User: The target is a DUF1811 domain-containing protein from Bacillales: MRYSDMNEIELVKETERLRREAKRKVNEGKFHEVNVLEQKYYFAKSYLMNPEDIEPGTVYHVHGEAGIFKVNFVRGVMAWGYVNNQHPEVAFPIGRLYRPDWSDKGDCNE
The starting binder is a nanobody: QVQLVESGGGLVQAEGSLRLSCLVSGDISYFNTLGWYRQAPGKQREFVARIYSDGNTEYADSVRGRFTISKDNSKKTLYLQMGSLQPEDTAVYYCRLRLLDTYWGQGTQVTVSS

Here is the predicted structure of the unmutated complex.
């Protein structure tokens, strides 16, 4: 079943399943297997969000990417924009974005 | 099980230097983000420095220019070189790894005397 076809309950269960599986893989030392689970997690999380909560022209951080991401537009669950104002334009699932913490004190992405 | 073991803490005089190490029980090249955090008595844990898989680094303003984060994938070790230490740097220092979830070490005490 595609994530776009899932209701909120199904999506929450899927995100929880993916986190549990990723944690298990890390604890087993199978770090190379986690990347696909992480990608699926952010994609599923994106369908739990309202795309309108992502503001074009606003800067965000992206989990696992250095620097800042300035959103140009949102199409579906994907935000398009520039990392550090540099080409090329790239896209991230909106579930992978988090707000810059000007103090960066808590890594408030949880 | 993944384990993170910090070492290199201790007592040092102001303006001194220390190098912290975090030995990881697995291949650190797969972690998106590795970092150092610290917690002084009575305060919340705060960000110190992080390094990304591509080698980019970020620092808290309070340590920029004095501390350097680095990693050695072959030794499975994350480092924090701390210079020009001040009493305000006194804290327990924790290494942190992130790969979807967050993984913490047990911490190592750094005490800077005047």
How does it sit?

Advisor: Numbering each chain sequentially, the binder's CDR1 meets target Phe31 and His32, while CDR2 lies along the target's Gly64 to Gly67 loop. CDR3 reaches a helical face bearing target Arg19, Val26, Val34, Glu38 and Tyr41. Structures and binding changes here come from a model's assessment of each interface, not from measurement.

User: Binder Phe31 packs against the target's own Phe31. What does p.Phe31Asp do?

Advisor: Predicted affinity falls sharply, and no reliable pose emerges. A carboxylate probably makes a poor partner for that greasy ring.

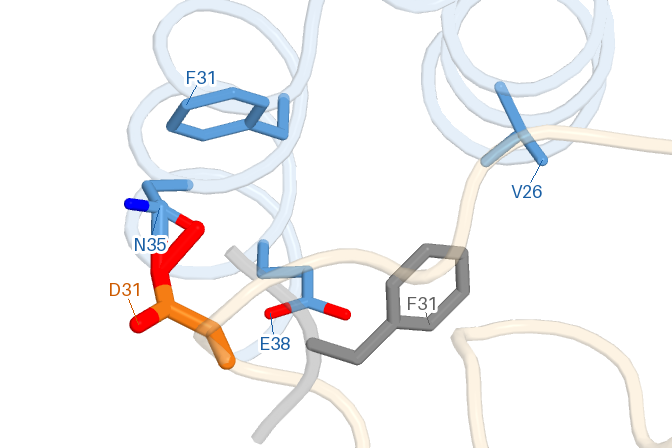
p.Phe31Asp near target Val26, Phe31 and Glu38, with the old side chain gray, the new one orange and target residues blue. These views use one predicted model apiece and draw its polar contacts as dashes; a bond that most other predictions lack is treated as absent in the text.

User: And p.Asn32Lys in CDR1 with p.Leu99Phe in CDR3? Asn32 touches target Gly64; Leu99 touches target Phe31 and Val34.

Advisor: This candidate is expected to be a much weaker binder. Its placement is uncertain, and either substitution could be responsible.

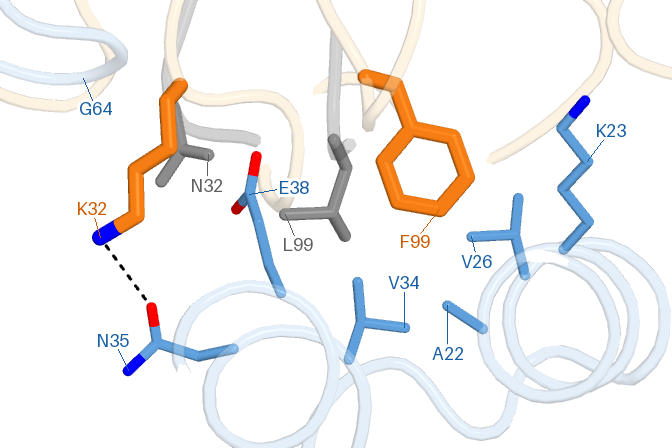
p.Asn32Lys and p.Leu99Phe with target Val26, Val34 and Gly64.

User: What about changing that same leucine alone, with p.Leu99Tyr?

Advisor: Predicted affinity drops steeply, again without a trustworthy pose. Both aromatic replacements fare badly, suggesting limited room here.

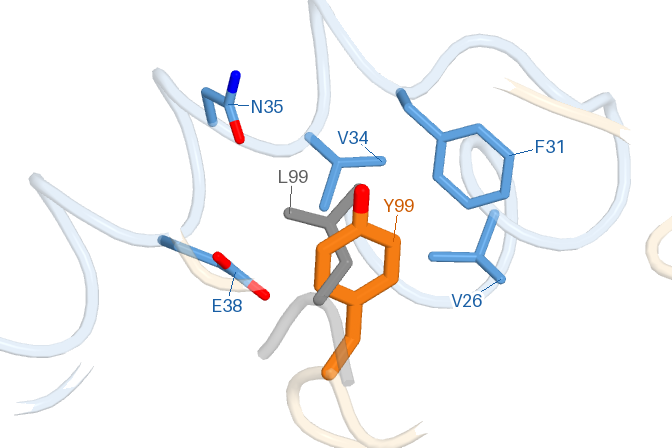
p.Leu99Tyr beside target Phe31 and Val34.

User: In CDR3, Arg96 pairs with target Asp107, and Leu100 rests against target Arg19, Glu38 and Tyr41. How about p.Arg96Ser with p.Leu100Tyr?

Advisor: The pair is expected to reduce affinity greatly. The model cannot settle on a pose; crowding by tyrosine is possible but unproven.

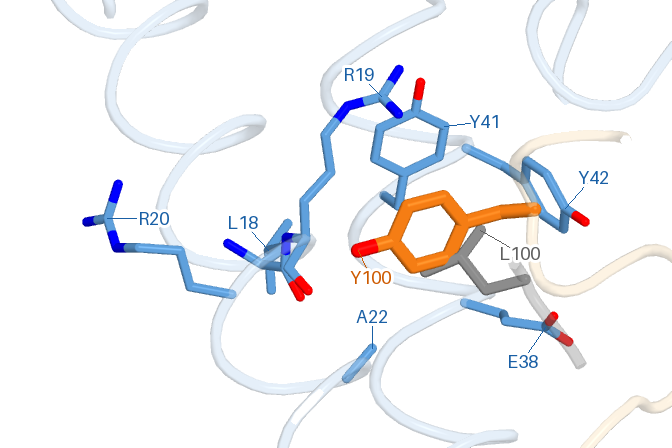
p.Leu100Tyr among target Arg19, Glu38 and Tyr41.

User: What if p.Phe31Ile replaces the ring facing target Phe31?

Advisor: It is expected to be a stronger binder and becomes the template. Isoleucine keeps the contact, binder Val24 joins it, Leu99 reaches target Val26, and Arg96 pairs with target Glu110. A smaller hydrophobe may let its neighbors settle closer.

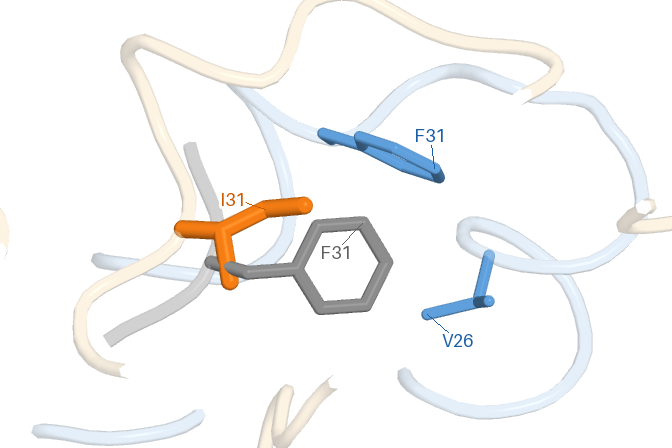
p.Phe31Ile with target Val26 and Phe31.

User: Ile28 in CDR1 grazes target Phe31, and Arg50 in CDR2 now just brushes target Asn109. What of p.Ile28Pro with p.Arg50Phe?

Advisor: That is far inferior by the score, with no dependable pose. Such light contacts don't explain it, though proline might distort CDR1.

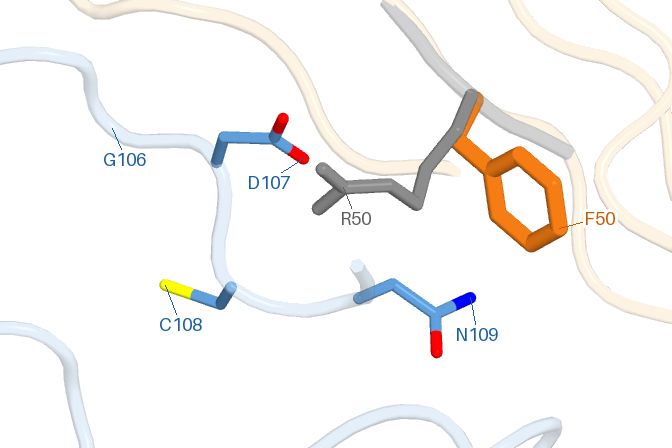
p.Arg50Phe, overlaid on the template's pose, near target Asp107 and Asn109.

User: Binder Tyr30 lies against target Phe31 and His32. How does p.Tyr30Glu fare?

Advisor: Predicted affinity is about the same, so the template stays. Glutamate only skims target His32 and Asn35, suggesting the ring's packing is dispensable.

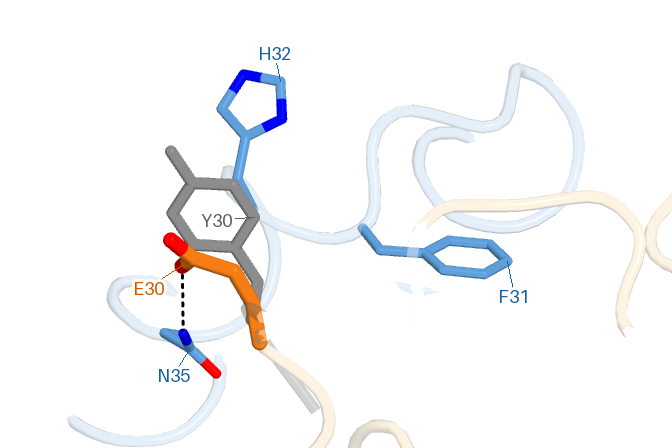
p.Tyr30Glu near target Phe31, His32 and Asn35.

User: Binder Asn32 now hydrogen-bonds to target Glu38, and Arg96 pairs with target Glu110. What about p.Asn32Asp plus p.Arg96Tyr?

Advisor: Predicted affinity falls a long way. The binder adopts a different pose, with Tyr96 making no lasting contact and Asp32 close to target Glu38. Repulsion between those acids may contribute.

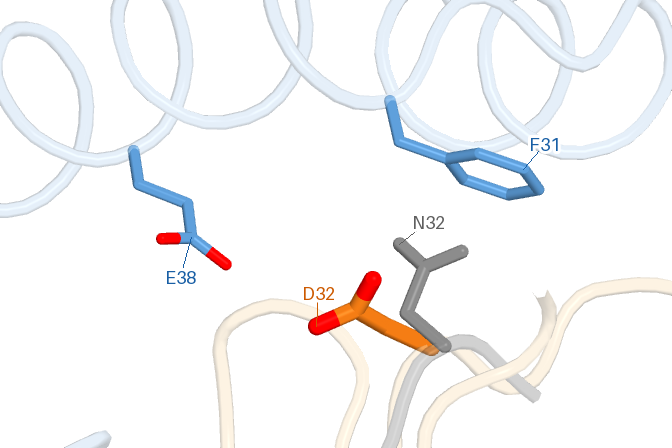
p.Asn32Asp near target Phe31 and Glu38, with the old binder overlaid on the new pose.

User: Take p.Asp27Gln with p.Leu100Tyr. Asp27 in CDR1 brushes target Phe31; Leu100 contacts target Arg19, Ala22, Glu38 and Tyr41.

Advisor: Expect a far weaker binder, with no clear pose. Tyr100 recurs in two poor candidates, raising suspicion without isolating it.

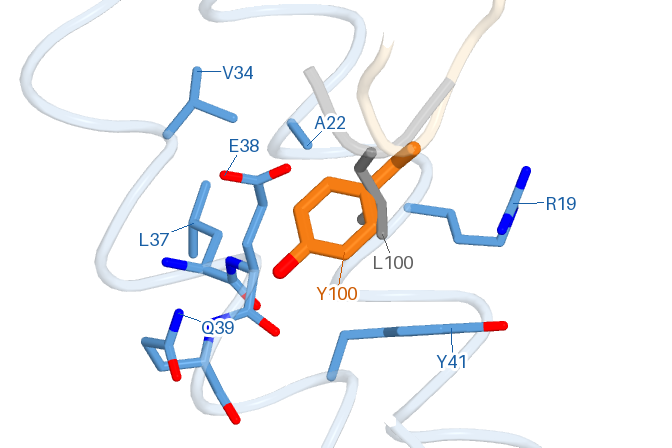
p.Leu100Tyr, overlaid on the template's pose, among target Arg19, Ala22, Glu38 and Tyr41.

User: And p.Leu100Lys at that site, with p.Tyr103His, where CDR3's tyrosine leans on target Val26?

Advisor: They are expected to reduce affinity severely, and the pose is unresolved. Lysine may be unwelcome beside target Arg19, while histidine offers less hydrophobic surface.

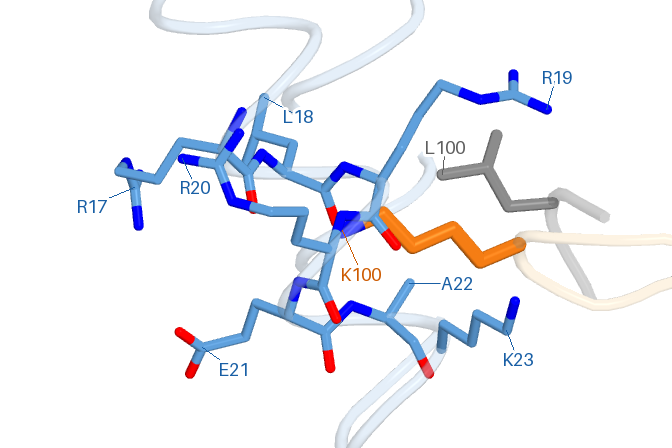
p.Leu100Lys, overlaid on the template's pose, near target Arg19 and Ala22.

User: Asn56 in CDR2 touches target Ala66, and Arg96 still pairs with target Glu110. What do p.Asn56Arg and p.Arg96Phe give?

Advisor: A candidate far inferior by the score. Neither new residue holds a contact, and the pose shifts, pulling binder Val2 and Val24 off target Phe31. That lost packing may contribute.

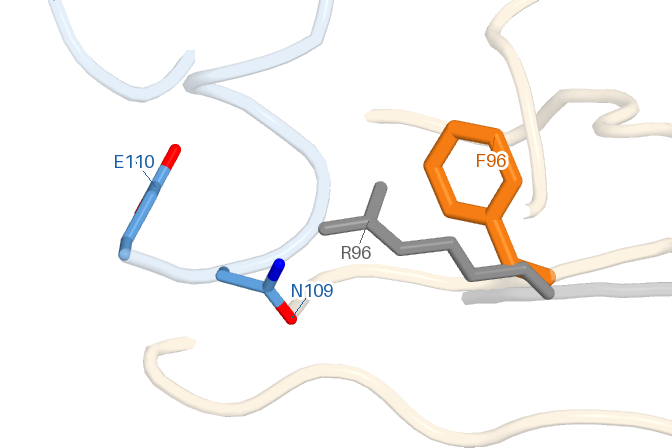
p.Arg96Phe near target Asn109 and Glu110.

User: In CDR3, Arg98 hydrogen-bonds to target Tyr42 and His63, and Leu99 contacts target Val26, Phe31 and Val34. What about p.Arg98Lys with p.Leu99Ala?

Advisor: Predicted affinity rises, and both enter the template. Lys98 forms a salt bridge with target Asp107 and touches target Glu110, which Arg96 no longer pairs with. Ala99 makes only glancing contacts, while binder Leu97 reaches target Phe31. Less bulk may help the loop settle, but neither substitution earns separate credit.

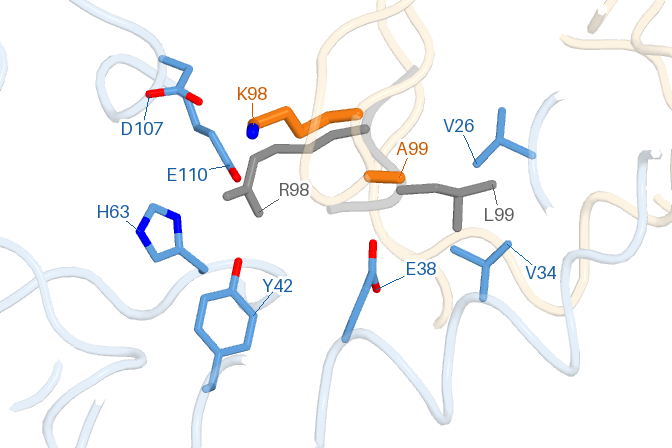
p.Arg98Lys and p.Leu99Ala with target Val26, Val34, His63 and Asp107.

User: Gly26 in CDR1 skims target Gly29 and Phe31; Arg96 now skims target Asp107 and Glu110. How do p.Gly26Lys and p.Arg96Tyr fare?

Advisor: They are expected to enhance affinity and are carried forward. Lys26 hydrogen-bonds to the backbone of target Asn27 and packs against target Gly29; Tyr96 has no stable contact. The pose shifts, and binder Asn32 and Tyr52 bond to the backbone of target Gly64 and Glu65, respectively. These bonds may explain the gain. Tyr96 also appeared in a poor candidate, so its effect may depend on context.

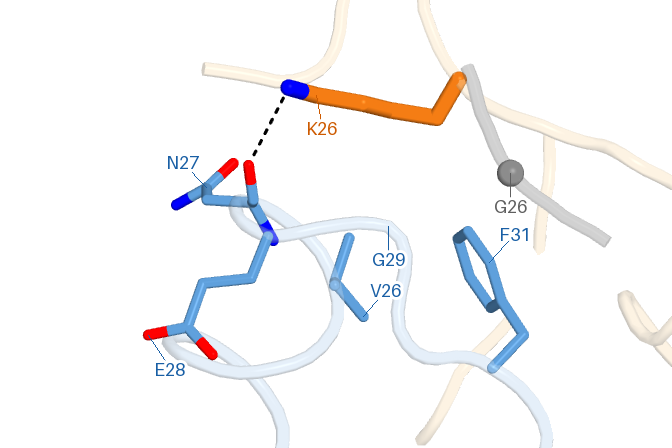
p.Gly26Lys beside target Asn27 and Gly29.

User: Binder Leu100 now contacts target Arg19, Glu38, Tyr41 and Tyr42, with Tyr103 on target Val26. What about p.Leu100Val and p.Tyr103Arg?

Advisor: Predicted affinity falls. Val100 misses target Tyr42 and loses the backbone bond to target Glu38. Arg103 bonds to target Asn27, but binder Val2 and Lys26 stop doing so. Valine may be too short, or arginine may displace useful bonds.

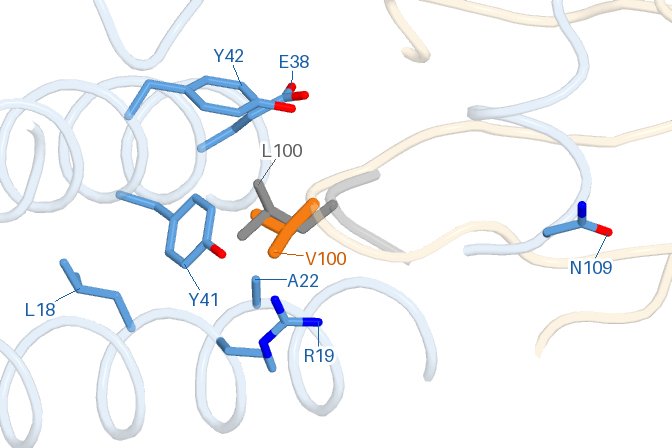
p.Leu100Val among target Arg19, Glu38, Tyr41 and Tyr42.

User: And p.Asn32Phe with p.Tyr103Trp, replacing residues that meet target Gly64 and Val26?

Advisor: This is expected to be a weaker binder. Phe32 moves onto target Val26 and Phe31, and Trp103 adds target Lys23 and Asn27. However, binder Lys26, Tyr30 and Phe47 lose contacts, so the extra bulk may disturb the wider fit.

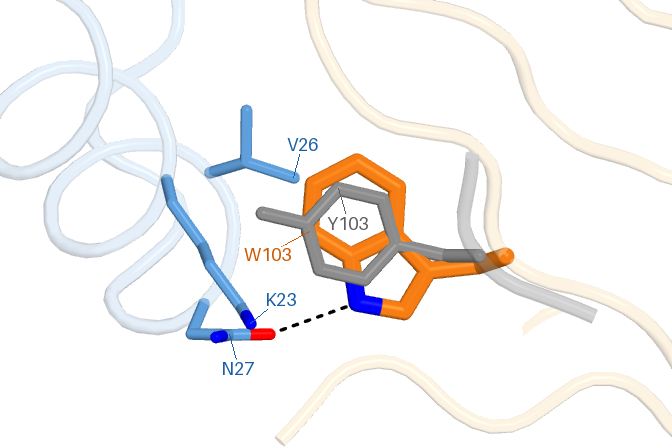
p.Tyr103Trp with target Lys23, Val26 and Asn27.

User: Consider p.Leu100Gly with p.Asp101Glu. Leu100 fills its helical site, and neighboring Asp101 forms a salt bridge with target Arg19.

Advisor: Predicted affinity plunges, leaving no credible pose. Glutamate keeps the charge, so losing leucine's packing seems the likelier cause.

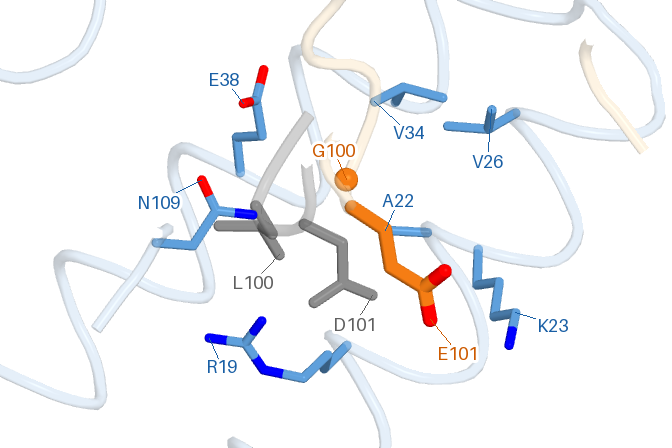
p.Leu100Gly and p.Asp101Glu, overlaid on the template's pose, near target Arg19 and Glu38.

User: Binder Ile31 touches target Phe31, while Glu58 in CDR2 touches target Ala66 and bonds to the backbone of target Gly67. What of p.Ile31Val with p.Glu58Ser?

Advisor: They are about level with the template by the score, so it stays. Val31 preserves the packing, whereas Ser58 lets go of the target. A compact hydrophobe apparently suffices at 31, and Glu58 seems optional.

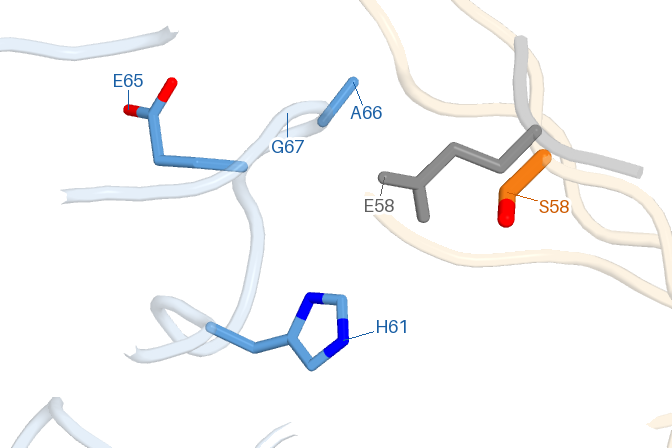
p.Glu58Ser near target Ala66 and Gly67.

User: What does p.Asn32Ser do alone, given asparagine's bond to the backbone of target Gly64?

Advisor: Predicted affinity hardly moves, and the template is kept. Serine merely brushes target Asn35 and Glu38, so being small and neutral may matter more than that bond.

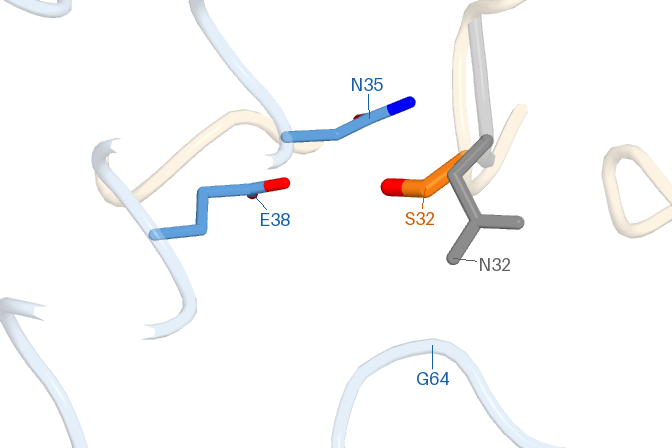
p.Asn32Ser with target Asn35, Glu38 and Gly64.

User: And p.Asn56Ile with p.Tyr103Ala, where the old residues pack against target Ala66 and Val26?

Advisor: The pair is expected to reduce affinity drastically, with no convincing pose. Uncovering target Val26 could matter, but so could replacing binder Asn56.

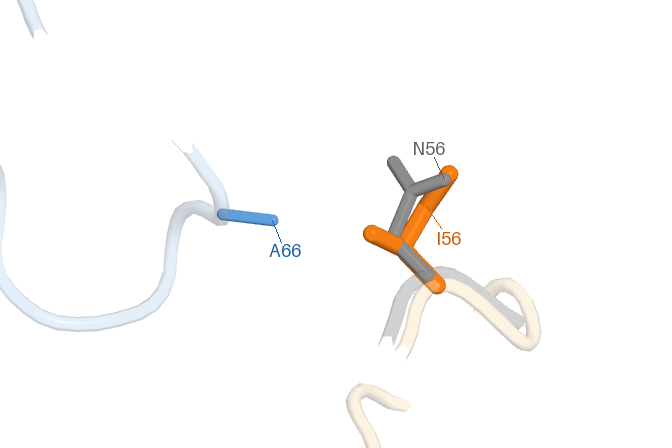
p.Asn56Ile, overlaid on the template's pose, beside target Ala66.

User: Which design comes out best?

Advisor: The one carrying p.Gly26Lys, p.Phe31Ile, p.Arg96Tyr, p.Arg98Lys and p.Leu99Ala. It has a confidently modelled interface and is expected to be a much stronger binder than the start: QVQLVESGGGLVQAEGSLRLSCLVSKDISYINTLGWYRQAPGKQREFVARIYSDGNTEYADSVRGRFTISKDNSKKTLYLQMGSLQPEDTAVYYCYLKALDTYWGQGTQVTVSS

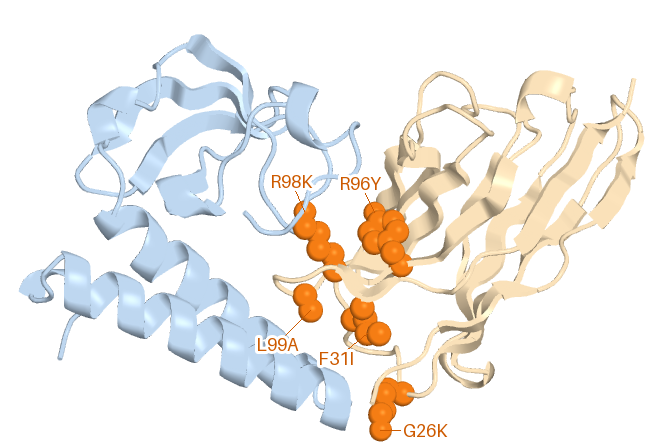
The final complex, with the target pale blue, the binder pale orange and side chains that differ from the start as orange spheres.

User: So what does this target want?

Advisor: The predictions favor hydrophobic packing around target Val26 and Phe31, supplied by a compact isoleucine or valine at binder position 31, along with Val2, Leu97 and Tyr103. They favor Leu100 against target Arg19, Glu38, Tyr41 and Tyr42, with Asp101 pairing with that arginine. Every candidate replacing binder Leu100 or Tyr103 scores lower, though always with a second substitution.

Around this core, they favor Lys26 reaching the backbone of target Asn27, Lys98 together with a small residue at 99, and a small neutral residue at 32. Binder Tyr52 and Asn56 hold the target's Gly64 to Ala66 stretch, while positions 30 and 58 appear more forgiving. The clearest things to avoid are aspartate at binder position 31 and a large aromatic at 99; charge or bulk at 32 also looks risky.